Researcher: The site on this putative NagC-like transcriptional regulator from Gammaproteobacteria mixes greasy and aromatic side chains with polar and charged ones, so a binder must cover hydrophobic surface without stranding polar groups.

The target is: MQRTGFNNARVRQANKSIFLSHLWREKQLSKSQLSQLTGLSIPAVSNILAELLSEGLIGHSTEHLSKRGVNSGSYQIPSTAPGHCA

The starting nanobody, numbered sequentially rather than by an antibody scheme, is: QVQLVESGGGLVQTGGSLRLSCAASGRTDNIIITGWFRQAPGKEREFVSSIVFLVTPTFYANSVKGRFTISRDNAKNTVYLQMNSLKAEDTAVYYCAALVVVGRPGGVGRLIPYWGQGTQVTVSS

Computed backbone of the complex, before any changes:
């Protein structure tokens, strides 16, 4: 187990906030782009994205790749995309 | 819920410096990210810089890296943008924005952006 419970909770919240910052800056990003930007592994990126999706904070747009079968979908903040003014 | 007031804009010569301030008030404990965007006449609003609430990492558009520095004073609920080596292309209205998480226990959350009114920065030769 890691060091302390509040430190683990802080790290988890920090990773979510960092992901949201990247998505707020960019219109949309894939898992691989987020992995490159954050230095986190693809499984770690997937876990953080799953949490953000379950919380309703982001959306997922899946593109079908006809020949490779690779799901390269992208993620975005639906209501706060750049250029949108409330 | 959250109000943002920018200050520190003005007229400055090329090569000069300005420091912008973004003072937040209201329900500021739910802010997760504060950032700066800018909009020049006839152009789309573009990202300049941001700072994440719980961590040190800061982010910059490539066009401002090495010249601009974002920082935060938690005690004052204020975020600063130090702009050095200013160029004519930096002329724009600069907007402070805060991204806030709003949600209910056991339900889904939402991200709400709050925007300031903007402050003009004009860089002349």
């Amino acid at each position: 187990m890691q060091r302390t419970g509040f430190n683990n909770a802080r790290v988890r919240q920090a990773n979510k906030s960092i992901f949201l910052s990247h998505l707020w800056r960019e219109k949309q990003l894939s898992k691989s782009q987020l992995s490159q930007l954050t230095g986190l592994s693809i499984p770690a990126v997937s876990n953080i994205l799953a949490e953000l999706l379950s919380e309703g904070l982001i959306g997922h747009s899946t593109e079908h790749l006809s020949k490779r079968g690779v799901n390269s979908g992208s993620y975005q903040i639906p209501s706060t995309a750049p250029g949108h003014c409330a | 819920q959250v109000q943002l007031v920018e200050s520190g804009g003005g007229l400055v010569q090329t090569g000069g410096s300005l420091r912008l301030s973004c003072a937040a008030s209201g329900r500021t404990d739910n802010i997760i990210i504060t950032g700066w965007f800018r909009q020049a006449p006839g152009k789309e609003r573009e990202f300049v810089s941001s700072i994440v609430f719980l961590v040190t990492p800061t982010f910059y558009a490539n066009s401002v890296k090495g010249r601009f520095t974002i920082s935060r004073d938690n005690a004052k609920n204020t975020v600063y943008l130090q702009m050095n080596s200013l160029k004519a292309e930096d002329t724009a209205v600069y907007y402070c924005a805060a991204l806030v998480v709003v949600g209910r226990p056991g339900g889904v959350g939402r991200l709400i952006p709050y925007w300031g009114q903007g402050t003009q920065v004009t860089v002349s030769s």

Modeller: All structures and outcomes here are computed, not measured, with each mutation's effect inferred from how a structure predictor scores the interface. Initially, the binder's CDR1, CDR2 and framework cover a helical stretch from target Q13 to R25, while CDR3 touches target W24 and reaches E55, L57, I77 and T80.

Researcher: What happens with I to H at position 32 in CDR1, plus G to M at 109 and L to Q at 111 in CDR3?

Modeller: That candidate ranks worse than the start. The pose shifts, position 32 trades target L20 for Q13, and position 109 loses its backbone hydrogen bond with target E55. Binder Q111 keeps target L57 but loses L20 and I77. No single mutation can be blamed.

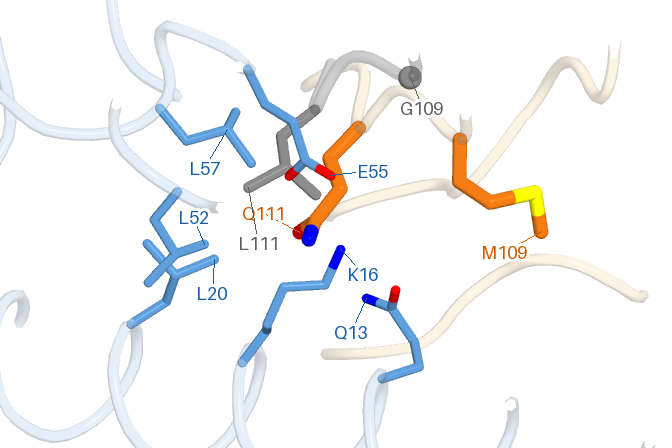
L to Q at 111 and G to M at 109 near target L20, E55 and L57, with old side chains gray, new ones orange and target residues blue. These views use one predicted model apiece and draw its polar contacts as dashes; the discussion ignores those that don't recur across predictions.

Researcher: And I to V at position 112 in CDR3?

Modeller: It scores about level with the start, which remains the working design. Neither side chain touches the target steadily.

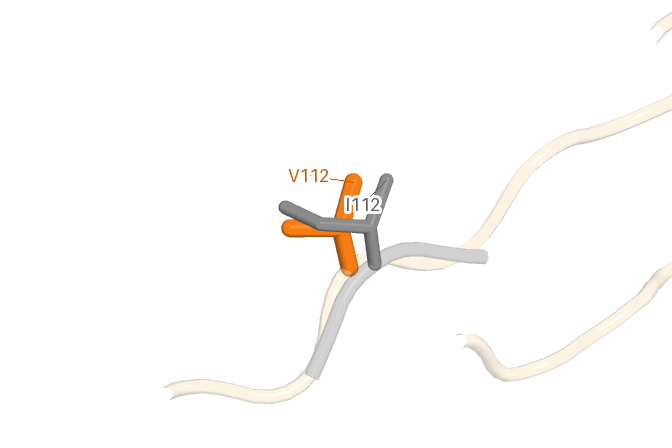
I to V at 112, with no target residue close enough to draw.

Researcher: What about I to V at position 33 with T to V at 34, in CDR1?

Modeller: The pair is superior by the score and becomes the working design. The shorter binder V33 keeps target S21 and W24 but releases L20. Binder V34, lacking threonine's hydroxyl, now grazes target W24. Elsewhere, binder I32 gains target S17 and binder F59 loses target S21. Either mutation could be responsible.

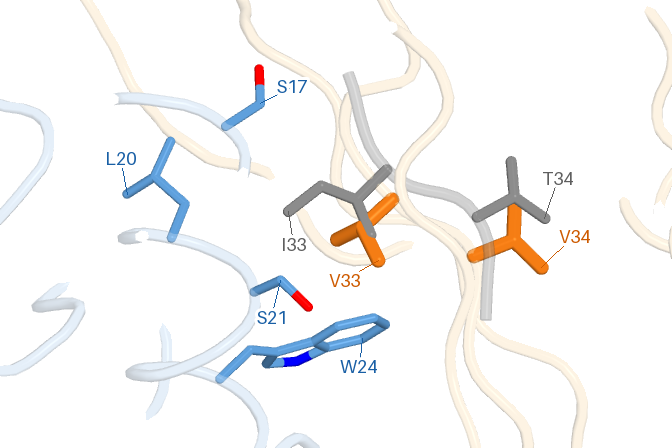
I to V at 33 and T to V at 34, with target S17, L20, S21 and W24.

Researcher: How does L to G at position 99 in CDR3 fare?

Modeller: It scores far below the working design. Binder L99 rests against target W24, whereas glycine yields no reliable pose. Removing the side chain probably uncovers the indole ring and loosens the loop.

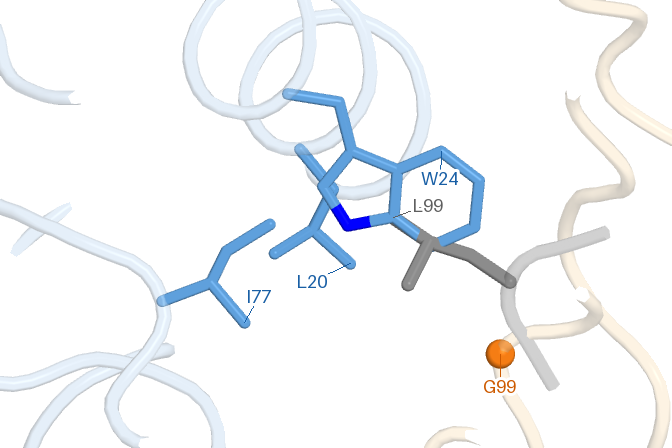
L to G at 99, with target L20, W24 and I77.

Researcher: And L to A at position 111?

Modeller: This ranks better and is carried forward. Leucine's contacts with target L20, L57 and I77 give way to a backbone hydrogen bond to target S79. Meanwhile binder L99, V101 and P113 gain target L20, L57 and W24, respectively. The small side chain may let CDR3 settle so that its neighbours cover the hydrophobic patch.

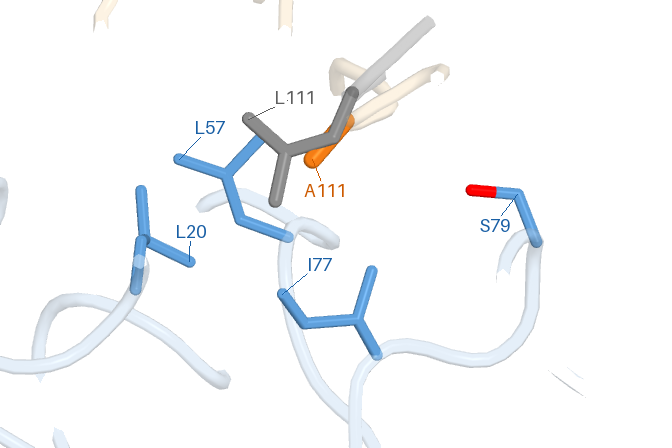
L to A at 111, with target L20, L57, I77 and S79.

Researcher: What of G to M at position 35 in CDR1, with A to W at 111?

Modeller: That is far inferior by the score. Binder M35 meets target S21 and W24, where glycine only brushes W24. Binder W111 lies against target W24 and I77, and hydrogen bonds to the target's L57 backbone instead of S79. However, binder V33 loses target S21 and binder L99 loses target L20, so the added bulk may displace useful packing.

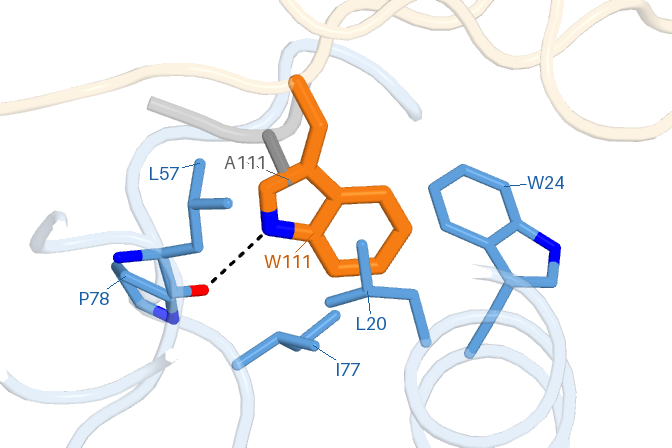
A to W at 111, with target W24, L57 and I77.

Researcher: And G to L at position 109?

Modeller: The ranking hardly moves, so glycine stays. Leucine preserves the backbone bond with target E55 and adds contact with target L57, while binder I32 loses target S17.

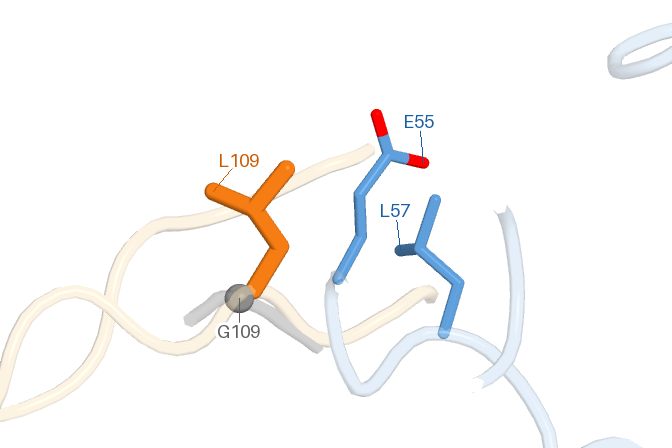
G to L at 109, with target E55 and L57.

Researcher: What does V to Y at position 52 in CDR2 do?

Modeller: It ranks far worse. Valine sits against target S17; tyrosine also reaches I18 and S21, hydrogen bonding to the latter. But binder P57 loses target I18, suggesting that the large ring disturbs how CDR2 fits the helix.

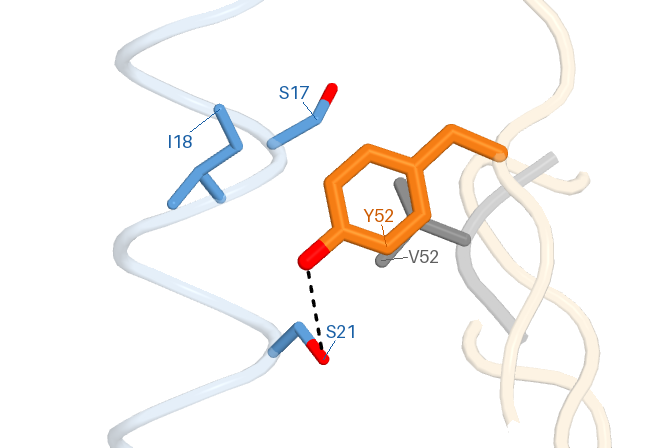
V to Y at 52, with target S17, I18 and S21.

Researcher: And F to Y at position 59, also in CDR2?

Modeller: The candidate scores about the same and is not kept. Either ring lies against target H22, and the hydroxyl gains no evident partner.

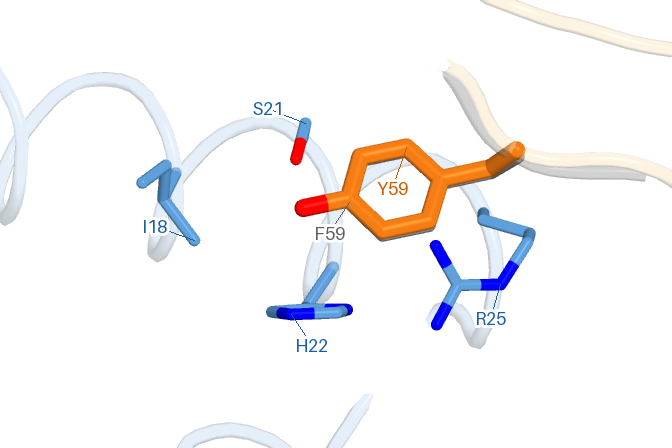
F to Y at 59, with target I18, S21, H22 and R25.

Researcher: How about V to P at position 34, A to P at 111 and P to W at 113?

Modeller: Together they score far below the working design. Beforehand, binder V34 grazes target W24, binder A111 bonds to target S79, and binder P113 touches target W24, S79 and T80. Afterwards, the pose is too uncertain to read. Proline restricts the backbone and removes its amide hydrogen, so these swaps may distort both loops.

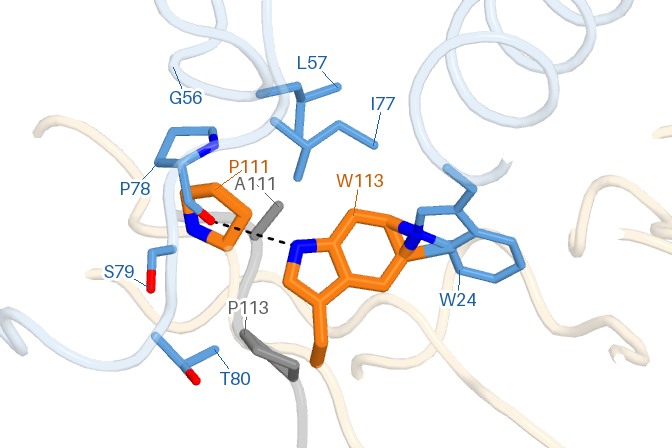
P to W at 113 and A to P at 111, with target W24, I77, S79 and T80.

Researcher: What about I to L at position 32, V to N at 34 and F to P at 59?

Modeller: This combination ranks far worse. Position 32 moves from target S17 to L20, and position 34 still skims target W24. Binder P59 only brushes target H22, where the ring had packed. Binder S50 gains a hydrogen bond to target S21, but binder L54 and P57 lose their helix contacts. CDR2 may be unseated, though no mutation is isolated.

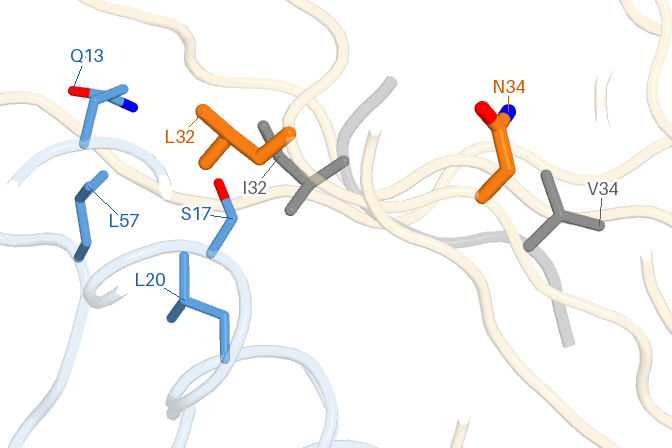
I to L at 32 and V to N at 34, with target Q13, S17, L20 and L57.

Researcher: And within CDR3, L to R at position 99, G to L at 107 and I to K at 112?

Modeller: By the score, that is far inferior. Binder R99 leaves target L20 and W24 for L57 and a salt bridge with E55. Positions 107 and 112 lose their faint contacts, and the pose shifts. The charge pair apparently cannot make up for the disrupted packing.

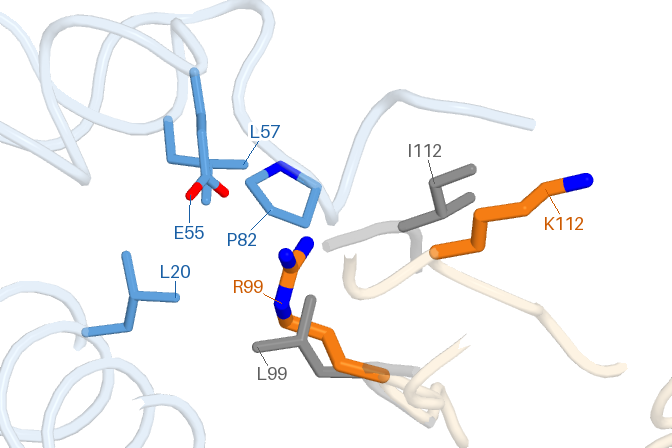
L to R at 99 and I to K at 112, with target L20, E55, L57 and P82.

Researcher: How does I to V at position 112 fare on the current working design?

Modeller: It again ranks about level, and isoleucine stays. Both residues merely graze target S79.

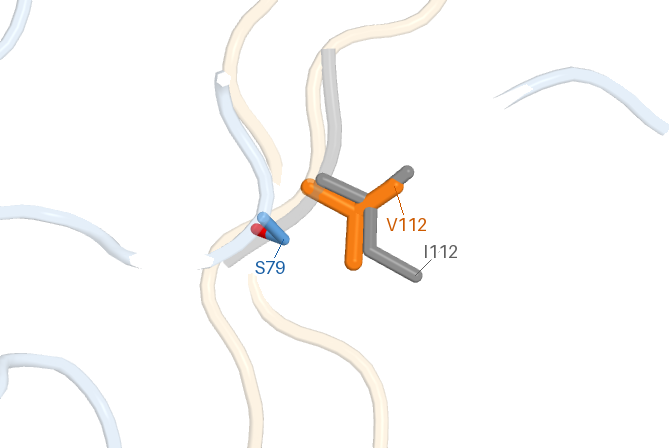
I to V at 112, with target S79.

Researcher: And G to F at position 109 with I to L at 112?

Modeller: The score is essentially unchanged, so neither is kept. Binder F109 retains the backbone bond and leans on target E55 and L57. Binder L112 still skims target S79, while binder P113 loses target W24, perhaps offsetting the gain.

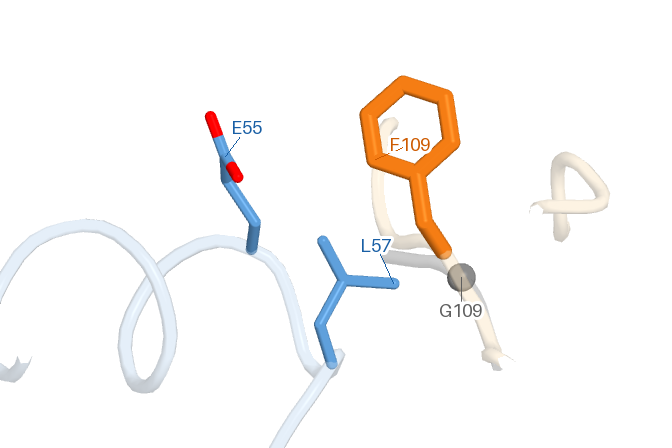
G to F at 109, with target E55 and L57.

Researcher: What about V to L at position 55 in CDR2?

Modeller: It roughly ties with the working design, which stands. The longer side chain keeps target A14 but exchanges I18 for R10. Binder S50, V52 and L54 gain helix contacts while binder I32 loses one, a rearrangement with no clear benefit.

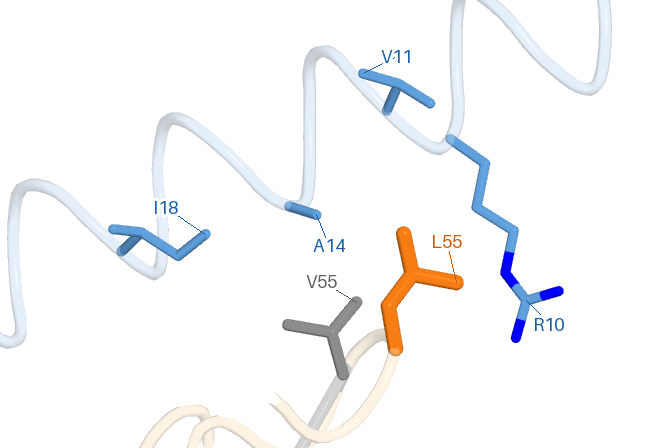
V to L at 55, with target R10, V11, A14 and I18.

Researcher: And P to K at position 57 and T to P at 58 in CDR2, with G to L at 109?

Modeller: This candidate scores above the working design and replaces it. Binder K57 touches target I18 as proline does, and position 58 still has no steady contact. Binder L109 keeps the bond to target E55 and adds target L57. Since that leucine alone makes little difference, the CDR2 pair probably contributes, but the contacts do not explain how.

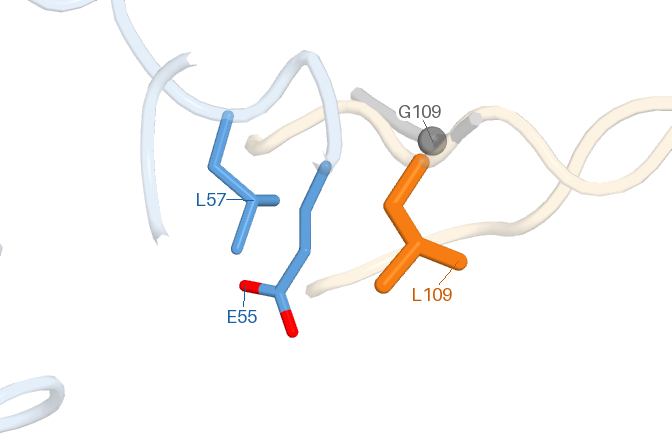
G to L at 109, with target E55 and L57.

Researcher: Which design is best overall?

Modeller: That one, carrying V33, V34, K57, P58, L109 and A111. It ranks far better than the start, with a confidently predicted interface.

Its sequence is: QVQLVESGGGLVQTGGSLRLSCAASGRTDNIIVVGWFRQAPGKEREFVSSIVFLVTKPFYANSVKGRFTISRDNAKNTVYLQMNSLKAEDTAVYYCAALVVVGRPGGVLRAIPYWGQGTQVTVSS

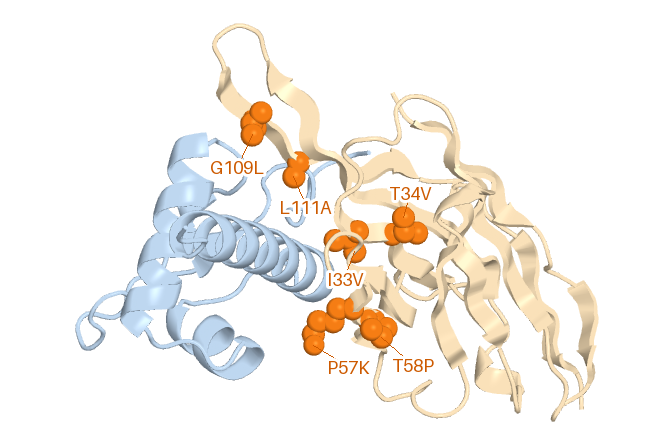
The final complex, with the target pale blue, the binder pale orange and side chains that differ from the start as orange spheres.

Researcher: So what does this target want from a binder?

Modeller: The predictions favor hydrophobic cover for target W24 from binder V33, F37, A97, L99 and P113, with L99 also reaching target L20 and I77. Along the helix, they favor a compact binder V52 against target S17, aliphatic residues at 54 and 55, and rings at 59 and 47 against target H22 and R25. In CDR3, they favor alanine at 111, with its backbone bond to target S79, and a backbone bond from 109 to target E55, which glycine, leucine and phenylalanine all supply.

They argue most directly against glycine at binder position 99 and tyrosine at 52. With less certainty, because the mutations come in groups, they also disfavor charge at 99, added bulk at 35 and 111, and proline at 34, 59 or 111. Avoid adding contacts at the expense of the packing around them.